Designing a minibinder for an HxlR family regulator

How can a small protein cover a helical surface where methionines, alanines and aromatic rings lie among charged and polar groups? Burying nonpolar atoms is generally favorable, but polar groups stripped of water need new partners. That is the problem posed by this target, a bacterial DNA-binding transcriptional regulator of the HxlR family.

Target sequence: MDGSEPRCPSFSVDCPSRLLIDQIADKWSMMVLTVLDNGPMRFNEIKRHLEGVTQKALTQCLRRLERNGLVRREVATTGVLAVSYEITPLGRTLQPPFRALYAWTMAHLGEVETARDRFDARSA

Starting binder, 70 residues: SNNERQKKFLREPFRFFVRLIRNAKSQEEKERMAAKGIAFFEEVAGLTKNEEIKRLIRELIREVREAAAQ

Backbone model:
Amino acid sequence: MDGSEPRCPSFSVDCPSRLLIDQIADKWSMMVLTVLDNGPMRFNEIKRHLEGVTQKALTQCLRRLERNGLVRREVATTGVLAVSYEITPLGRTLQPPFRALYAWTMAHLGEVETARDRFDARSA
Amino acid sequence: SNNERQKKFLREPFRFFVRLIRNAKSQEEKERMAAKGIAFFEEVAGLTKNEEIKRLIRELIREVREAAAQ
């Protein structure tokens, strides 16, 4: 009995794919990866590009992206210690599916909101 | 209406890409960010059948190109 079988045929709670989706389905993840496409940036530079993000939310987002190998945190020691974040090659591969999902939400927002309103009216 | 709300939401990614373009440090970076914004809006246009939304997207793409040309 080893790991030869597919680990997540049904998206169970312990499925690695399920856990990864939970980590990257954050509202800021797509925007952070896009911001970093131009090169490494420090925390406050990233924050400046993200209208409305709090320091706590960005910290948590970057930590999750780093933990999952999508962003690399680098410490430069030339002179003053400086921490910067850089998108990894793995992180770049996530941009197309993220873009597709976000584009879907923009294209179908009206339909989704109509369904939500209909549901909420039944609950009132 | 749903169209007016959808138009408002499309302006959020538009503002994001314009901010990235205007904060870019080189013309090459500006063009890279504009290409990403255009690809995103073209993908949205390909997913919707709403002609009013498609017309807005064409306008937003033109404005993204203009921002990158500065």

Every structure and effect on binding described here is computed, not measured. All mutations are in the binder, and each variant is built on and compared with the baseline, the best design so far.

1. What happens on changing phenylalanine 16 to tyrosine in helix 1? Result: The variant underperforms badly in silico and is dropped. Phe16 rests against the target's Met31, Thr34 and Val35, whereas the variant cannot be placed reliably. A hydroxyl may be costly to bury in this largely nonpolar patch.

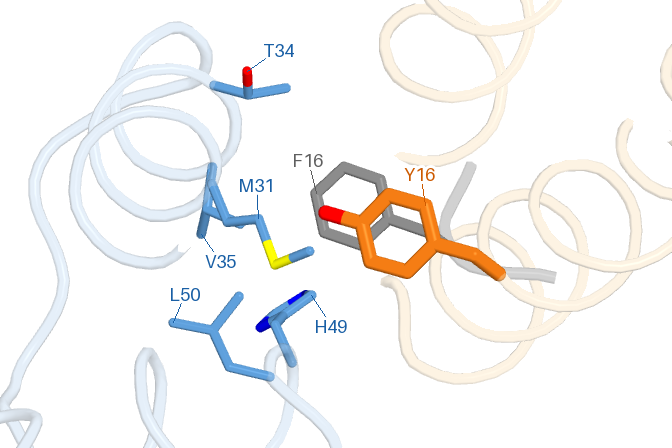
Phenylalanine 16 to tyrosine near target Met31, Thr34 and Val35, with the old side chain gray, the new one orange and target residues blue. These views use one predicted model apiece and draw its polar contacts as dashes; the text follows the consensus of the predictions, so the two can differ.

2. How do glutamine 6 to valine and arginine 15 to lysine in helix 1 fare with lysine 36 to leucine in helix 2? Result: They come out far behind in the prediction, and the baseline stays. Gln6 hydrogen-bonds to the backbone of target Met106 and Ala107, while Arg15 only grazes target Glu51. Lys36 forms a salt bridge with target Asp37 and a hydrogen bond with Gln95. Valine and leucine side chains cannot make such bonds, but the variant's placement is uncertain and no single mutation can be blamed.

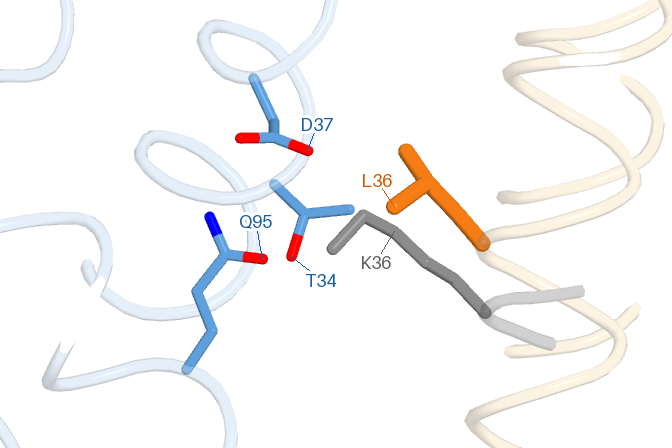
Lysine 36 to leucine beside target Thr34, Asp37 and Gln95.

3. What follows from phenylalanine 40 to leucine in helix 2? Result: This variant outperforms the baseline in silico and replaces it. Leucine keeps the ring's contacts with target Arg99, Tyr102, Ala103 and Met106. Elsewhere, binder Phe17 settles against target Thr34, and binder Arg5 loses its packing against target Glu113. The smaller hydrophobic side chain may let the helices seat more comfortably.

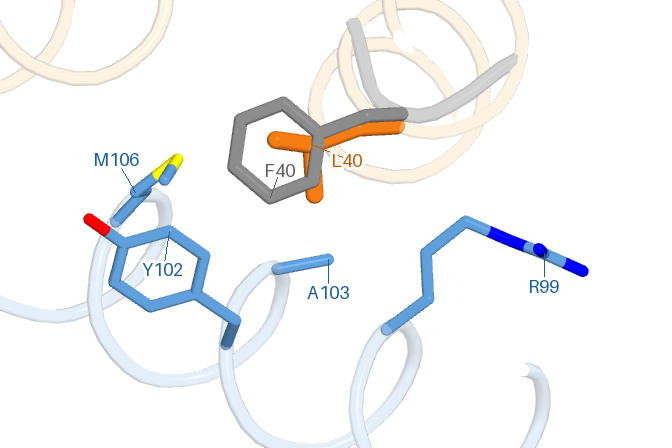
Phenylalanine 40 to leucine among target Arg99, Tyr102, Ala103 and Met106.

4. What is the effect of glutamine 6 to tryptophan and asparagine 23 to tyrosine in helix 1, plus arginine 32 to lysine in helix 2? Result: The combination falls far behind in the prediction and is discarded. The original residues hydrogen-bond to the target: Gln6 to the backbone of Met106 and Ala107, Asn23 to His49, and Arg32 to Asn38. Lost bonds or added bulk could be responsible, but the variant yields no trustworthy arrangement to inspect.

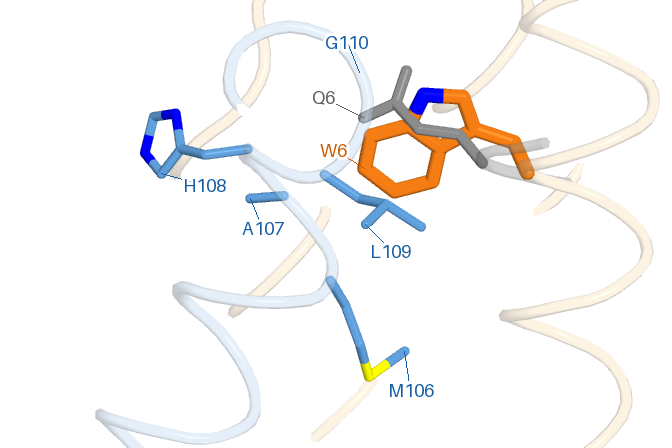
Glutamine 6 to tryptophan beside target Met106 through Gly110.

5. How does helix 2 respond to glutamate 29 to glutamine, lysine 36 to isoleucine and leucine 40 to phenylalanine? Result: The variant underperforms by a wide margin in silico, so the baseline stands. Gln29 adds a hydrogen bond to the backbone of target Asn38, but Ile36 gives up lysine's bonds to target Asp37 and Gln95. Binder Arg32 trades target Asn38 for Asp37 and nears the like-charged Arg92, while binder Glu43 loses its salt bridge to target Arg99. Phe40 keeps leucine's partners but undoes the earlier gain, so several causes are plausible.

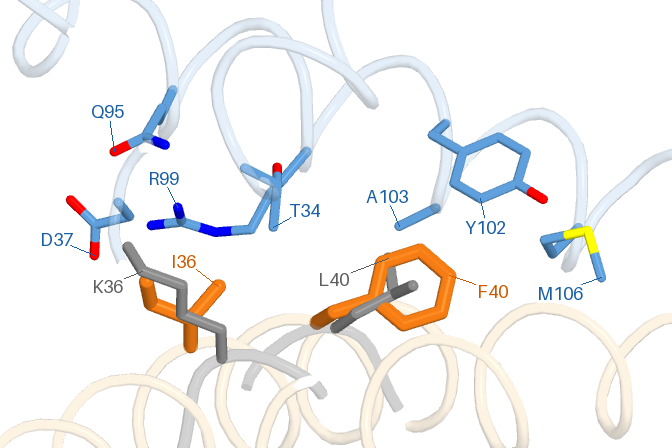
Leucine 40 to phenylalanine and lysine 36 to isoleucine near target Asp37, Gln95, Arg99 and Met106.

6. What about lysine 36 to histidine alone? Result: Histidine comes out ahead in the prediction and is carried forward. It replaces lysine's salt bridge to target Asp37 with a hydrogen bond, lets go of Gln95 and lies against Thr34. Among other shifts, binder Phe16 reaches target Leu50 and binder Phe17 leaves target Thr34. A compact polar ring seems to suit this spot by combining packing with a bond to the aspartate.

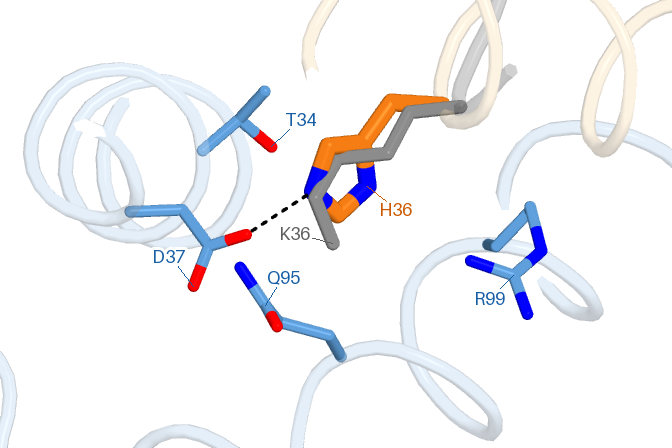
Lysine 36 to histidine with target Thr34, Asp37, Gln95 and Arg99.

7. Where does arginine 19 to histidine in helix 1 lead, together with glutamate 29 to glutamine and valine 44 to alanine in helix 2? Result: The trio outperforms in silico, and all three join the baseline. His19 stays against target His49 and hydrogen-bonds to it, giving up arginine's salt bridge to Glu51. Gln29 adds a bond to the backbone of target Asn38. Ala44 retains target Ala103 and Met106 but releases Ala107. Binder Pro13, Phe41 and Thr48 gain contacts with target Tyr102, Met106 and Ala107, respectively. This suggests a closer fit, though the credit cannot be divided among the mutations.

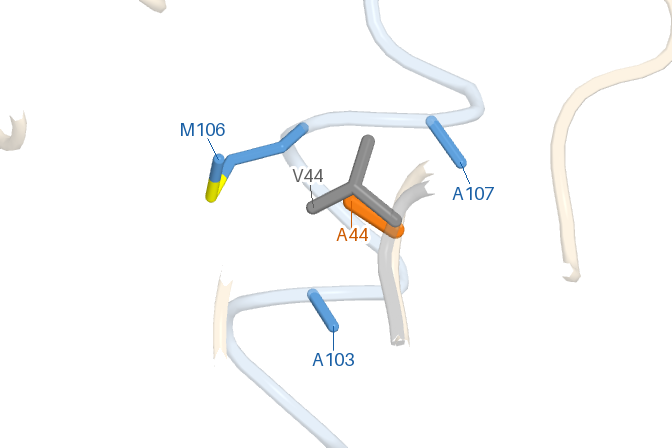
Valine 44 to alanine facing target Ala103, Met106 and Ala107.

8. What does arginine 5 to alanine do in helix 1? Result: It underperforms in silico and is not kept. Arg5 lies along target Glu113 and forms a salt bridge with it, while alanine merely brushes Leu109 and Glu113. The loss of a long, positive side chain near this acidic surface probably accounts for the decline.

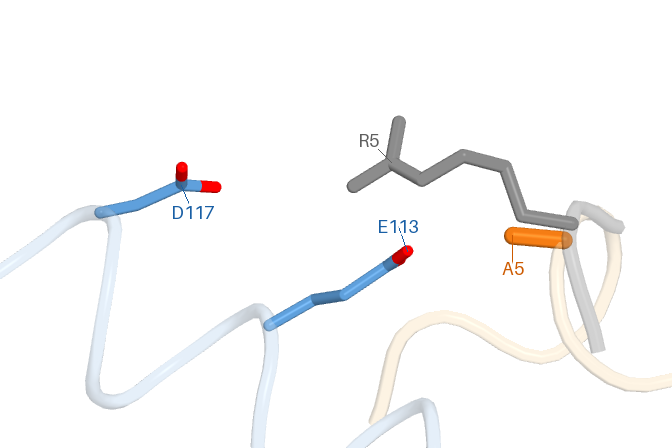
Arginine 5 to alanine near target Glu113 and Asp117.

9. How does glutamine 6 to asparagine compare? Result: The prediction puts it behind, so glutamine stays. The shorter amide bonds to the target backbone at Gly110 instead of Met106 and Ala107. Reach appears to matter here, since the functional group is unchanged.

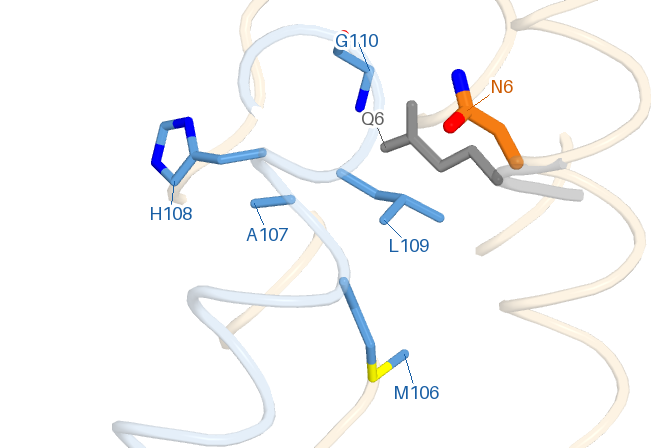
Glutamine 6 to asparagine alongside target Met106 through Gly110.

10. What comes of threonine 48 to isoleucine in the loop after helix 2? Result: In silico, the variant underperforms severely and is set aside. Both side chains contact target Ala107, so the local contacts do not explain the loss. Although some new contacts form elsewhere, binder Asn2, Gln6 and Arg32 lose hydrogen bonds to target Thr114, Ala107 and Asn38, respectively. The larger residue may nudge the whole binder.

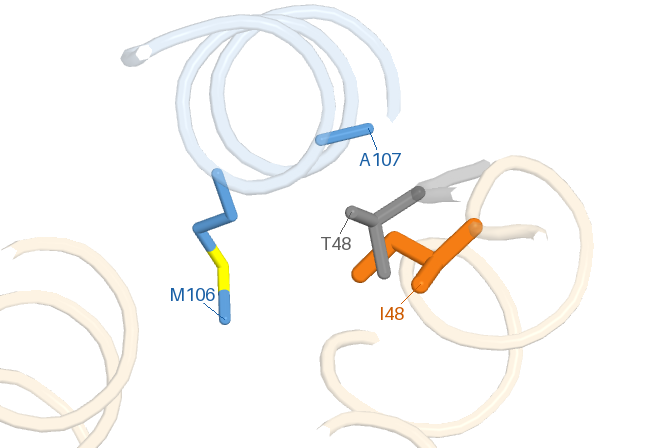
Threonine 48 to isoleucine beside target Met106 and Ala107.

11. What happens with asparagine 2 to glycine at the start of helix 1? Result: The prediction is about level, and the baseline is retained. Asn2 hydrogen-bonds to target Thr114 and the backbone of Gly110, whereas glycine only skims Glu113. Bonds so near the chain's end may be worth little more than bonds to water.

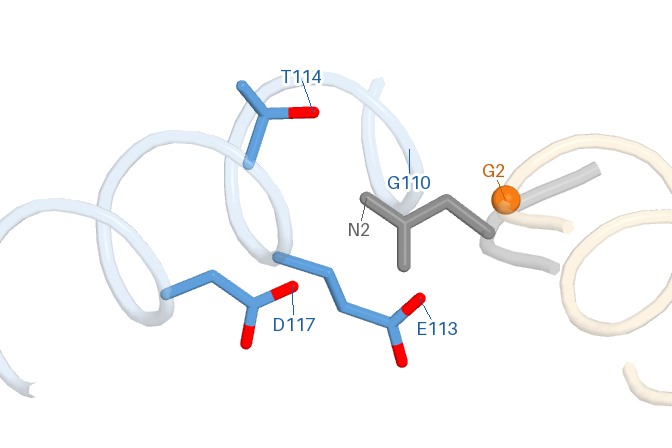
Asparagine 2 to glycine near target Gly110, Glu113 and Thr114.

12. How does phenylalanine 17 to tyrosine fare in helix 1? Result: It roughly matches the baseline in silico and is not adopted. Phenylalanine makes only glancing contact with target Thr34, and tyrosine does likewise with Met30 and Thr34. There is presumably room for a hydroxyl at this margin.

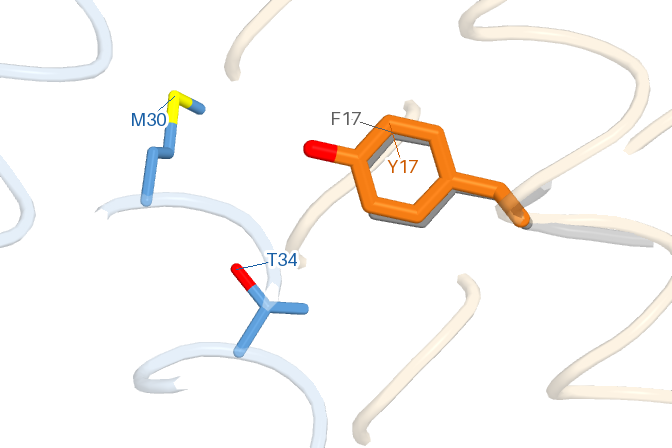
Phenylalanine 17 to tyrosine by target Met30 and Thr34.

13. What is the effect of glutamate 43 to asparagine in helix 2? Result: The variant comes out behind in the prediction, and glutamate remains. Glu43 pairs with the charge of target Arg99 and rests on Ala100 and Ala103. The shorter, neutral asparagine loses the salt bridge and scarcely reaches the alanines. A new hydrogen bond from binder His36 to target Arg99 apparently does not compensate.

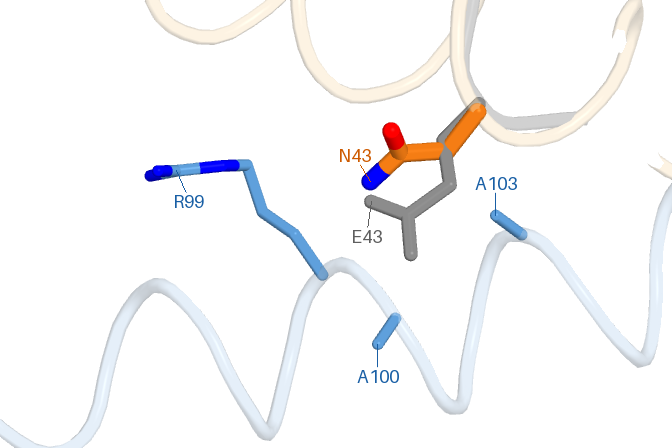
Glutamate 43 to asparagine with target Arg99, Ala100 and Ala103.

14. What if helix 1 takes asparagine 2 to glycine, asparagine 3 to valine and arginine 5 to alanine together? Result: The set underperforms in silico and is dropped. Position 2 loses its bonds to target Gly110 and Thr114, position 5 loses its salt bridge to Glu113, and position 3 has no lasting target contact either way. The single mutations point to Ala5 as the likeliest cause.

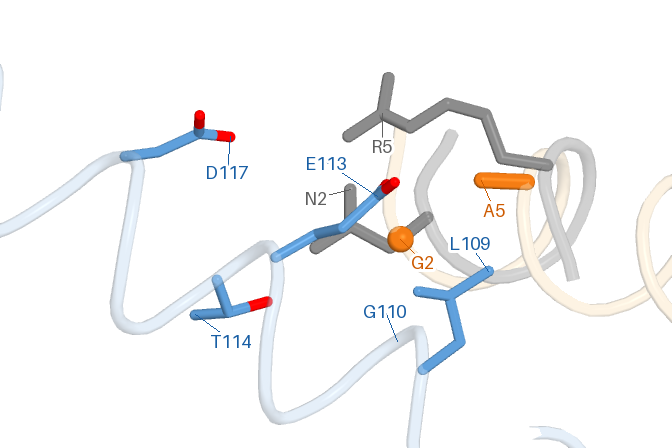
Asparagine 2 to glycine and arginine 5 to alanine near target Gly110, Glu113 and Thr114.

15. How does arginine 5 to lysine compare? Result: The two run about even in the prediction, and arginine stays. Lysine lacks the salt bridge and only lightly meets target Leu109 and Glu113, while binder Gln6 gains a bond to the backbone of target Gly110. That bond, or the retained positive charge, may explain why lysine is tolerated where alanine is not.

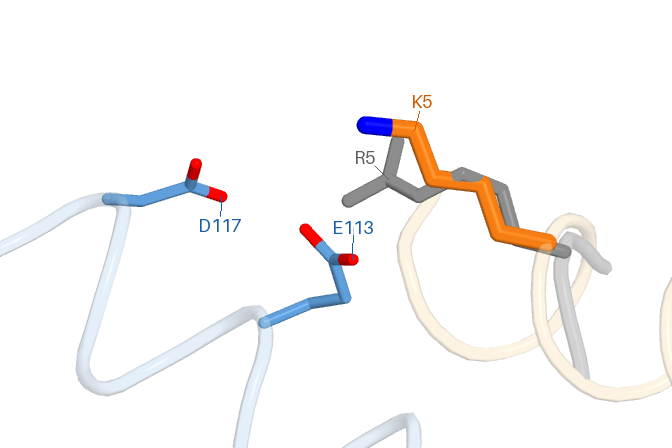
Arginine 5 to lysine opposite target Glu113 and Asp117.

16. What follows from alanine 44 to leucine in helix 2? Result: Leucine lands far behind in the prediction and is rejected. It keeps target Met106 but exchanges Ala103 for Ala107. Binder Asn2, Gln6 and Arg32 lose hydrogen bonds to target Thr114, Met106 and Asn38, respectively. The resemblance to variant 10 suggests that extra bulk near target Ala107 displaces the binder.

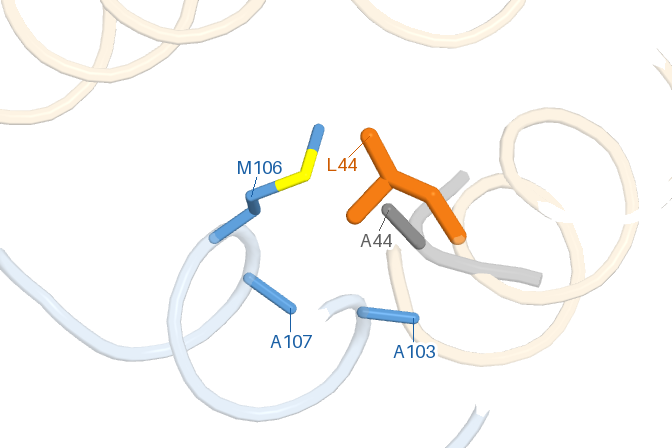
Alanine 44 to leucine facing target Ala103, Met106 and Ala107.

The best design is variant 7, which far outperforms the start in silico. It carries arginine 19 to histidine, glutamate 29 to glutamine, lysine 36 to histidine, phenylalanine 40 to leucine and valine 44 to alanine.

Final sequence: SNNERQKKFLREPFRFFVHLIRNAKSQEQKERMAAHGIALFEEAAGLTKNEEIKRLIRELIREVREAAAQ

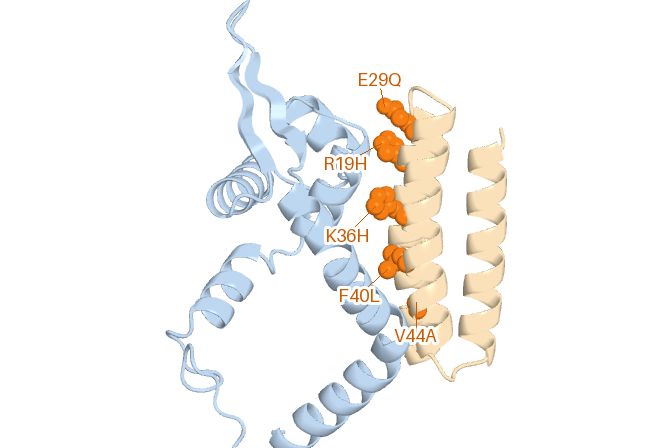
The final complex, with the target pale blue, the binder pale orange and side chains that differ from the start as orange spheres.

The predictions favor a closely fitted nonpolar core: binder Phe16 against target Met31, Thr34 and Val35, and leucine rather than phenylalanine at binder position 40 against target Tyr102, Ala103 and Met106. Nearby, binder positions 44 and 48 do best with small residues, alanine and threonine.

Around this core, they favor polar side chains with suitable reach: Gln6 for the target backbone at Met106 and Ala107, His36 for target Asp37, Glu43 for target Arg99, and arginine or lysine at position 5 near target Glu113. Binder His19 and Gln29 add hydrogen bonds of untested individual value, while positions 2 and 17 tolerate the mutations tried. The changes to avoid in the binder are a hydroxyl on the ring at 16, added bulk at 44 or 48, alanine at 5, shortening at 6 or 43, and probably a purely nonpolar side chain at 36.